Fitting an antibody to a YgiT-type zinc finger

How does an antibody grip a site where long, positively charged arginines stand among cysteines and stretches of polar backbone? Any charge or hydrogen-bonding group it buries gives up water and needs a partner in return. That is the problem posed by the YgiT-type zinc finger domain-containing protein from Limnochorda pilosa. All structures and binding outcomes here are computed, with no experiment behind them.

Target sequence: MRCRCGGEQTLIHRDVVRSTTTGEEVRVGHVPHLICTRCGRTVLTPEMDRRVADAVAFAAERGATVLA

Starting antibody Fv: VH: QVQLVESGGGLIQPGGSLRLSCAVSGFTISEYYMTWVRQAPGKGLEWVSVIWLDGSTDYADSVVGRFTISRDNSKNTLYLQMNSLRAEDTAVYYCASFGYDSDTLSEFDYWGQGTLVTVSS VL: DIQMTQSPSTLSASVGDRVTITCRASQSISNYLAWYQQKPGKAPKLLIYDADNLYSGVPSRFSGSGSGTEFTLTISSLQPDDFATYYCQQDGKAPPVTFGQGTKVDIK

Predicted starting complex, target first:
Amino acid sequence: MRCRCGGEQTLIHRDVVRSTTTGEEVRVGHVPHLICTRCGRTVLTPEMDRRVADAVAFAAERGATVLA
Amino acid sequence: QVQLVESGGGLIQPGGSLRLSCAVSGFTISEYYMTWVRQAPGKGLEWVSVIWLDGSTDYADSVVGRFTISRDNSKNTLYLQMNSLRAEDTAVYYCASFGYDSDTLSEFDYWGQGTLVTVSS
Amino acid sequence: DIQMTQSPSTLSASVGDRVTITCRASQSISNYLAWYQQKPGKAPKLLIYDADNLYSGVPSRFSGSGSGTEFTLTISSLQPDDFATYYCQQDGKAPPVTFGQGTKVDIK
């Protein structure tokens, strides 16, 4: 996959922290990201972005703050 | 705290040379792409050059062959060597870094305050 | 190489007015467009990135829209702090950074 800058992207894993609508932080662990080796932009894949959003919504509904 | 500080501007005759410096603190310049953007008095913003993470470079047509962007990662400093200066190179020169931070899902956007280069007889 | 054209070049407006500025790209840039605000003697400040995302700390009266070749910046109710020059900027095509020529928003 190629970055908008034309650089090559590689896979990395990072934790992601998101806030709920009420301001609580939810941490989702070991999420795959694509990082551009040329410009350094990082993005979630569309599939993983959707999974993170679902995980955050699920955690917010139950008051949890950490997901793996 | 992020800070970008340009220096090296001044008054120079046409055909002369100057080297601009941009001292960076608050982030590591080798981890982000770095740019020079200039603005002639009373005019709009004009991109000048970029140095990418891998060290490759690109230049605007108006400066290619005359200007050289470089960095010294050990000093966390960006440079612009300007040769064969012309009156149309008169501008405030900004160093800047643009990027996207996936942790905050936002662009990060840092500019220096600029250094003035005046090319005049 | 891509060219970016803003309109109008200058506009006059009063506090409370709704202001709309347009930016057109000579070829499609997807949503890879940013809007900057600049006041005299200062560096530009990012307002909107990727066409419609509000940058951190920017007031919600600013909004962006568009994709492909036509983009707009809207200020829903102009405030005294908003009299400035506005630039669009693309980073999706060669050359890798291209600014529009700017739109000056003056007090009426």

Numbering is sequential along each chain, without an antibody scheme. At the start, heavy-chain CDR-H1 and CDR-H2 cover the target loop carrying R38 and C39, while CDR-H3 and the light chain meet target R4, R41 and T42. Each mutant is built from the best design so far, the working design, and compared with it.

What happens with heavy-chain E107G and light-chain D91N?

Prediction: The mutant ranks worse. Both original acids, in CDR-H3 and CDR-L3, form salt bridges with target R4 and R41. Their replacements are neutral, so lost charge pairing is a likely cause, though the mutant cannot be placed reliably on the target.

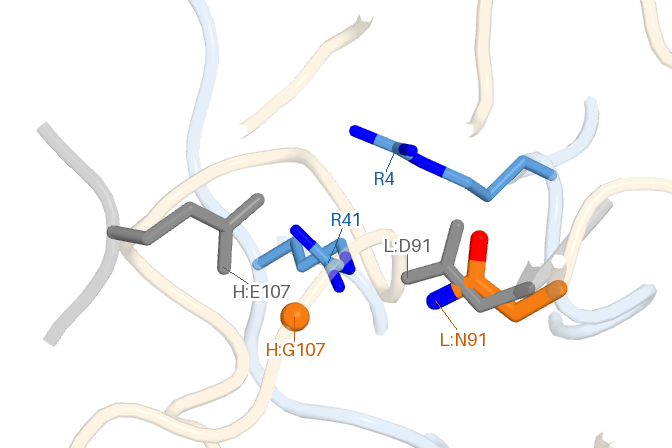
Light-chain D91N and heavy-chain E107G are overlaid on the earlier pose near target R4 and R41, with old side chains gray, new ones orange and target residues blue. Here and below, any dashes link polar atoms that lie close in one sampled model; some don't hold up in repeat predictions, and the text doesn't count them.

How does heavy-chain S56R fare alongside light-chain D50Y?

Prediction: Predicted affinity falls. Light-chain D50 in CDR-L2 has a salt bridge to target R4 that tyrosine cannot make, and the CDR-H2 swap puts a positive charge where serine grazes target R38. Either could hurt, but the new binding geometry is uncertain.

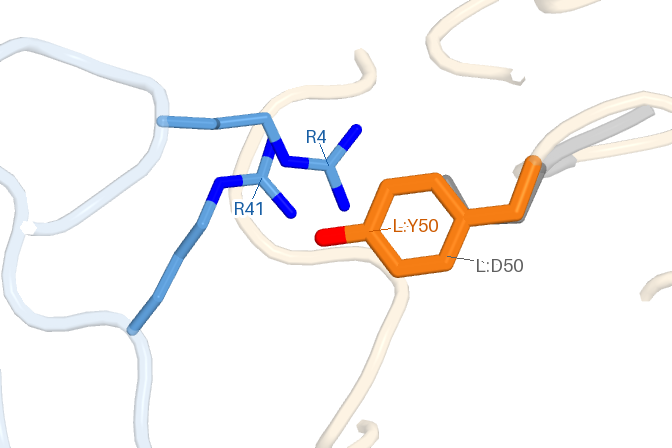
Light-chain D50Y is overlaid on the earlier pose beside target R4 and R41.

What does heavy-chain D54W/S102I do?

Prediction: It is computed to be unfavorable. Heavy-chain D54 in CDR-H2 skims target T37 and R38, and heavy-chain S102 in CDR-H3 rests against target T42. Larger hydrophobic groups may suit these polar surroundings poorly, although no dependable pose shows how.

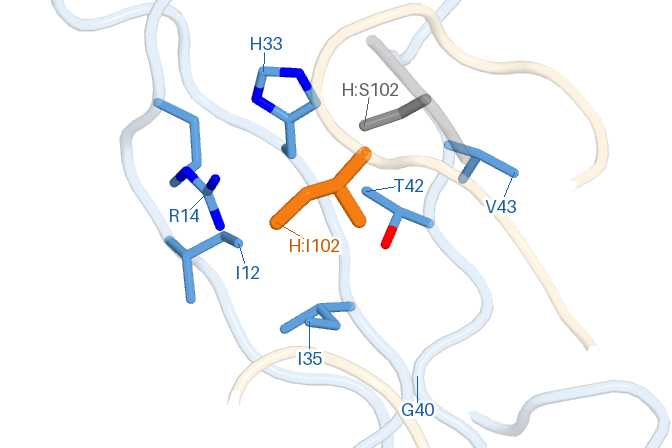
Heavy-chain S102I is shown among target residues including H33, T42 and V43.

What about heavy-chain D54E/T104V?

Prediction: The modelled interaction gets stronger, and this becomes the working design. Glutamate reaches one carbon farther than aspartate, and heavy-chain E54 now lies against target R38 and forms a salt bridge with it. Heavy-chain position 104 has no stable contact before or after. Elsewhere, heavy-chain Y33 gains a backbone hydrogen bond to target C39, while light-chain D91 loses its bridge to target R41. The longer acid is a plausible explanation, but neither swap is tested alone.

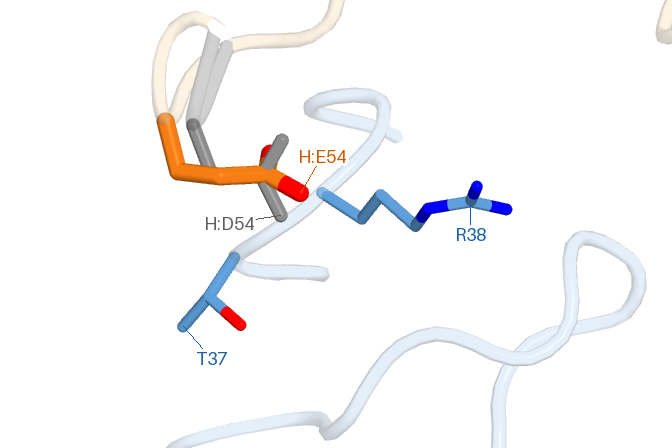
Heavy-chain D54E is shown with target T37 and R38.

What follows from heavy-chain D103S/L105A with light-chain Y32I?

Prediction: Predicted affinity rises, and all three swaps are kept. Heavy-chain position 103 trades a salt bridge to target R14 and contact with target H33 for backbone hydrogen bonds with target V17 and R18. Its neighbor, heavy-chain S102, gains hydrogen bonds to target H33 and T42. Heavy-chain A105 still touches target R18, and light-chain I32 still touches target R4. Smaller side chains may let CDR-H3 settle against the target's strands.

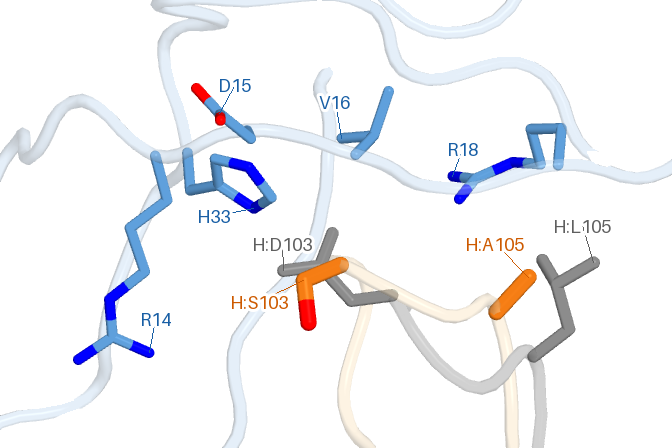
Heavy-chain D103S/L105A is shown with target R14, D15, V16, R18 and H33.

How does heavy-chain F108E combine with light-chain N31D/V97F?

Prediction: The mutant ranks far worse. None of the original residues, in CDR-H3, CDR-L1 and CDR-L3, touches the target consistently, and no convincing complex emerges. The contacts do not explain this result.

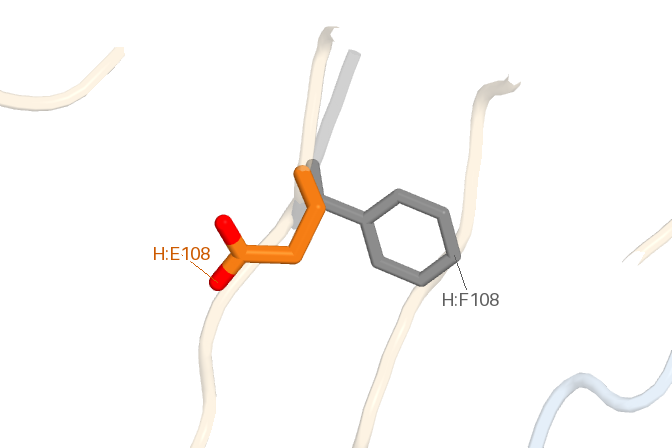
Heavy-chain F108E is shown, with no target residue near enough to draw.

What is the effect of heavy-chain Y33K/S103P with light-chain D50R?

Prediction: The modelled interaction gets much weaker. With no trustworthy pose, the old contacts are the only clues. Heavy-chain Y33 lies against target C39, proline lacks the backbone NH that heavy-chain S103 can offer the target strand, and light-chain R50 reverses a charge paired with target R4. Any of these swaps could contribute.

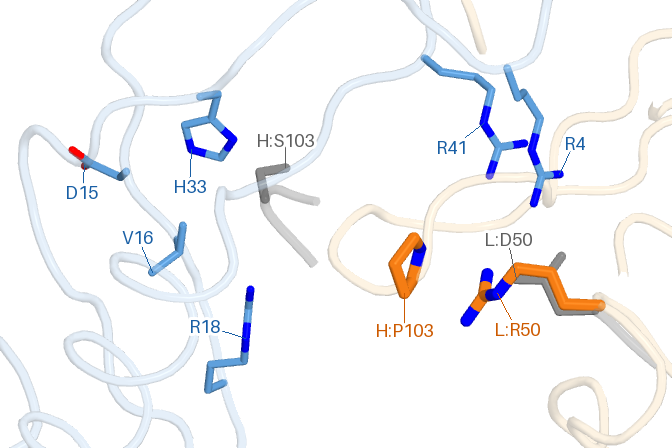
Heavy-chain S103P and light-chain D50R are overlaid on the earlier pose near target R4, V16, R18 and R41.

Where does heavy-chain Y32F/E107R land?

Prediction: It ranks worse. Heavy-chain E107 forms a salt bridge with target R41, whereas the new arginine sits near the like charge of target R4. In CDR-H1, the tyrosine's packing against target G40 fades to a glancing touch with phenylalanine. Repulsion and looser packing are both plausible costs.

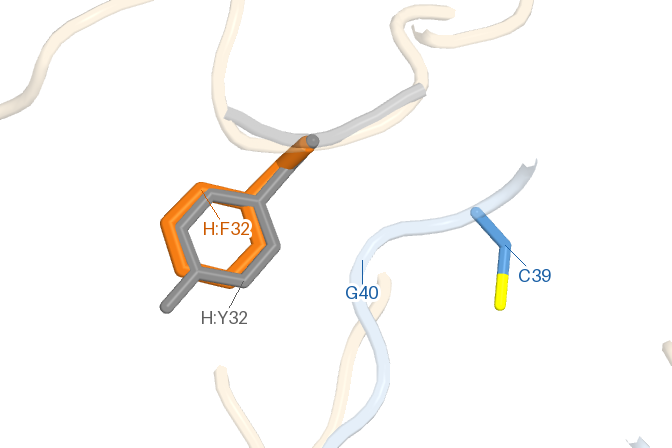
Heavy-chain Y32F is shown with target C39 and G40.

What comes of heavy-chain L53R/Y100N/S103T?

Prediction: Predicted affinity falls sharply. The original residues pair backbone to backbone with target R38, T42 and V17, respectively. The leucine also lines the target's T37 to G40 stretch, and the tyrosine leans on target R41. New side chains may unsettle these anchors, but the mutant's placement is unresolved.

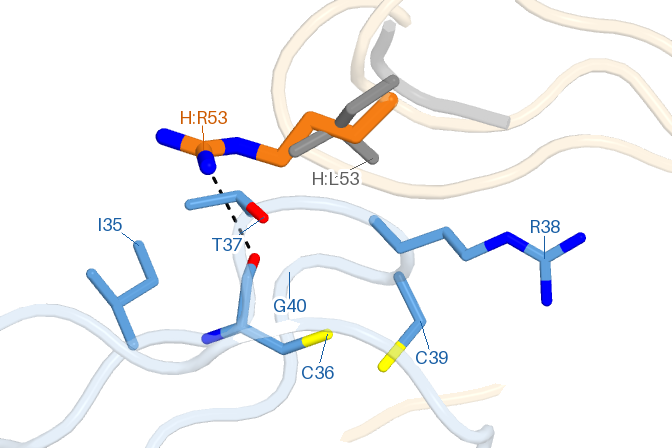
Heavy-chain L53R is shown beside target I35 through G40.

How does heavy-chain F98R/G99K/F108E compare?

Prediction: It ranks far better and becomes the working design. Where glycine only brushes target R41, heavy-chain K99 packs against target G40 and R41 and hydrogen-bonds to the G40 backbone. Target R41 changes salt-bridge partner from heavy-chain E107 to light-chain D50, and heavy-chain Y33 loses its backbone bond to target C39.

Lysine's long chain and donor tip may fill a gap, though heavy-chain R98 and E108, neither in steady contact with the target, could help by shaping CDR-H3. Heavy-chain F108E also appears in an earlier mutant that ranks far worse, so a group's outcome is no verdict on each member.

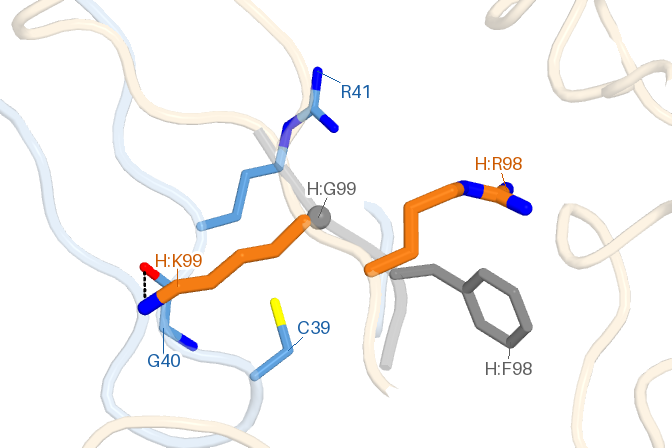
Heavy-chain F98R/G99K is shown with target C39, G40 and R41.

What happens when heavy-chain D109N joins light-chain I32Q?

Prediction: The pair is computed to be favorable and is carried forward. Heavy-chain position 109 makes no lasting target contact either way, and light-chain Q32 in CDR-L1 rests on target R4 as isoleucine does. A polar amide may be a better neighbor for arginine, but the contacts leave the gain unexplained.

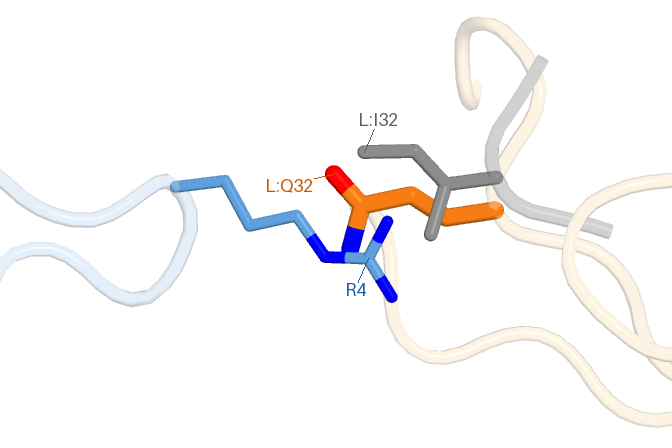
Light-chain I32Q is shown with target R4.

What does heavy-chain L53F/Y100N bring?

Prediction: The modelled interaction gets far weaker. No reliable pose is found. A rigid ring may fit target T37 to G40 less well than leucine, and asparagine lacks tyrosine's broad face for target R41. Both mutants carrying heavy-chain Y100N also replace heavy-chain L53, so the effects cannot be separated.

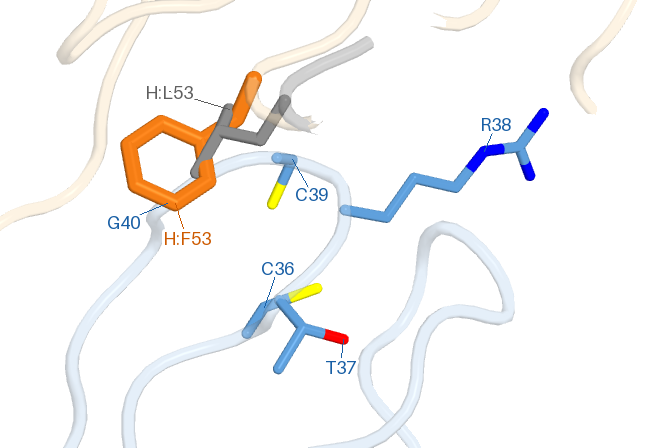
Heavy-chain L53F is shown beside target C36 through G40.

And heavy-chain Y33F/K99E?

Prediction: It is computed to be strongly unfavorable. Heavy-chain F33 stays against target C39 and adds a backbone bond to it. Heavy-chain E99 gains a salt bridge to target R41 but loses lysine's packing and hydrogen bond at target G40. This suggests that a donor matters more here than an opposite charge, though the missing tyrosine hydroxyl may also count.

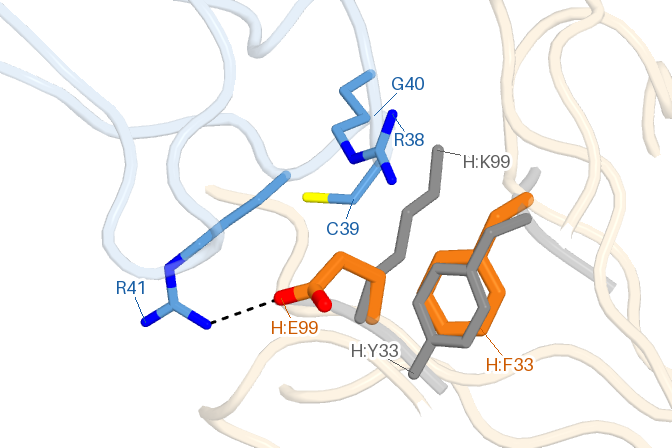
Heavy-chain Y33F/K99E is shown with target R38, C39, G40 and R41.

How does heavy-chain L53N/S103R turn out?

Prediction: Predicted affinity falls steeply. Asparagine offers less nonpolar surface than leucine to the target loop around C39, and arginine may crowd the serine's close approach to target V17 and R18. Both ideas are inferences, since the mutant has no well-defined binding mode.

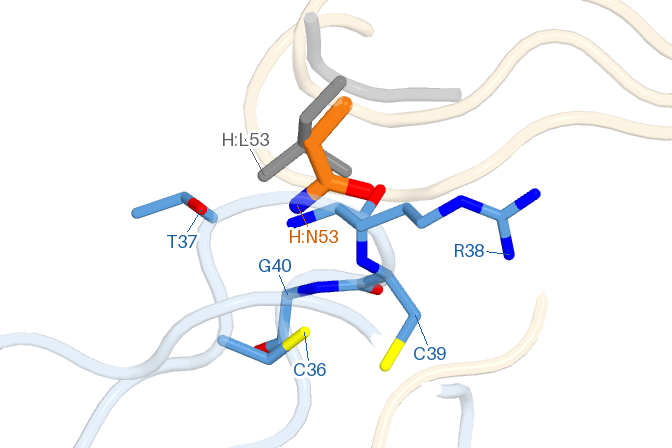
Heavy-chain L53N is overlaid on the earlier pose beside target C36 through G40.

What results from heavy-chain E31S/V104G?

Prediction: The mutant ranks worse. Before and after, the CDR-H1 position only grazes target G40, and the CDR-H3 position only grazes target V17 and R18. Heavy-chain S103 even gains a hydrogen bond to the backbone of target D15. The contacts do not account for the decline, though glycine may loosen the loop.

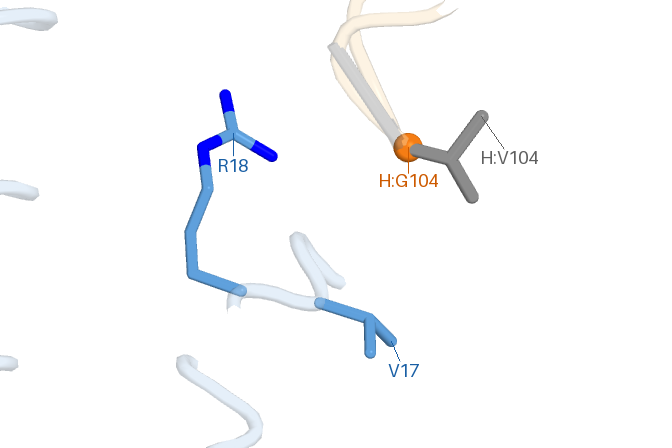
Heavy-chain V104G is shown with target V17 and R18.

The best design overall is the working design reached with heavy-chain D109N and light-chain I32Q. It ranks far better than the start and has a confidently predicted interface. In all, it carries heavy-chain D54E/F98R/G99K/D103S/T104V/L105A/F108E/D109N and light-chain Y32Q.

Final antibody Fv: VH: QVQLVESGGGLIQPGGSLRLSCAVSGFTISEYYMTWVRQAPGKGLEWVSVIWLEGSTDYADSVVGRFTISRDNSKNTLYLQMNSLRAEDTAVYYCASRKYDSSVASEENYWGQGTLVTVSS VL: DIQMTQSPSTLSASVGDRVTITCRASQSISNQLAWYQQKPGKAPKLLIYDADNLYSGVPSRFSGSGSGTEFTLTISSLQPDDFATYYCQQDGKAPPVTFGQGTKVDIK

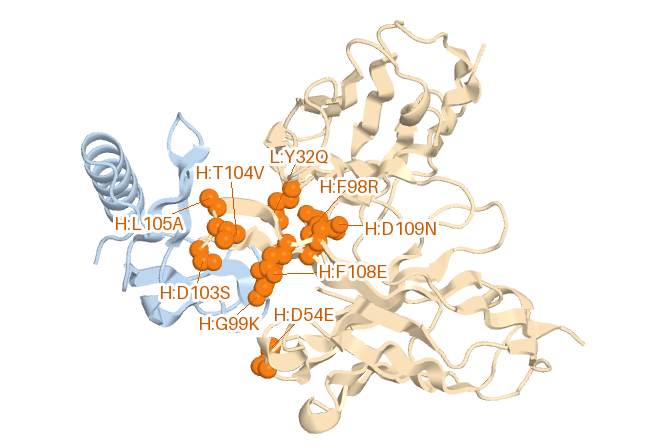
The final complex is shown with the target pale blue, the antibody pale orange and the side chains that differ from the start as orange spheres.

What, then, does this target want? The predictions favor acids within reach of its arginines: heavy-chain E54 and D58 for target R38, and light-chain D50 for target R4 and R41, with light-chain Q32 alongside. They favor aromatic and aliphatic packing from heavy-chain Y33, W52 and L53 around target C39. In CDR-H3, they favor a long donor, K99, for the backbone of target G40, an aromatic Y100 against target R41, and small S102, S103 and A105 along the target's strands, where the serines make hydrogen bonds.

The predictions discourage removing or reversing the acids facing target R4 and R41, replacing heavy-chain L53 or Y100, putting bulk or proline at the CDR-H3 serines, and placing an acid at heavy-chain position 99, even with a target arginine nearby. Because every mutant combines swaps, each single-position preference remains an inference.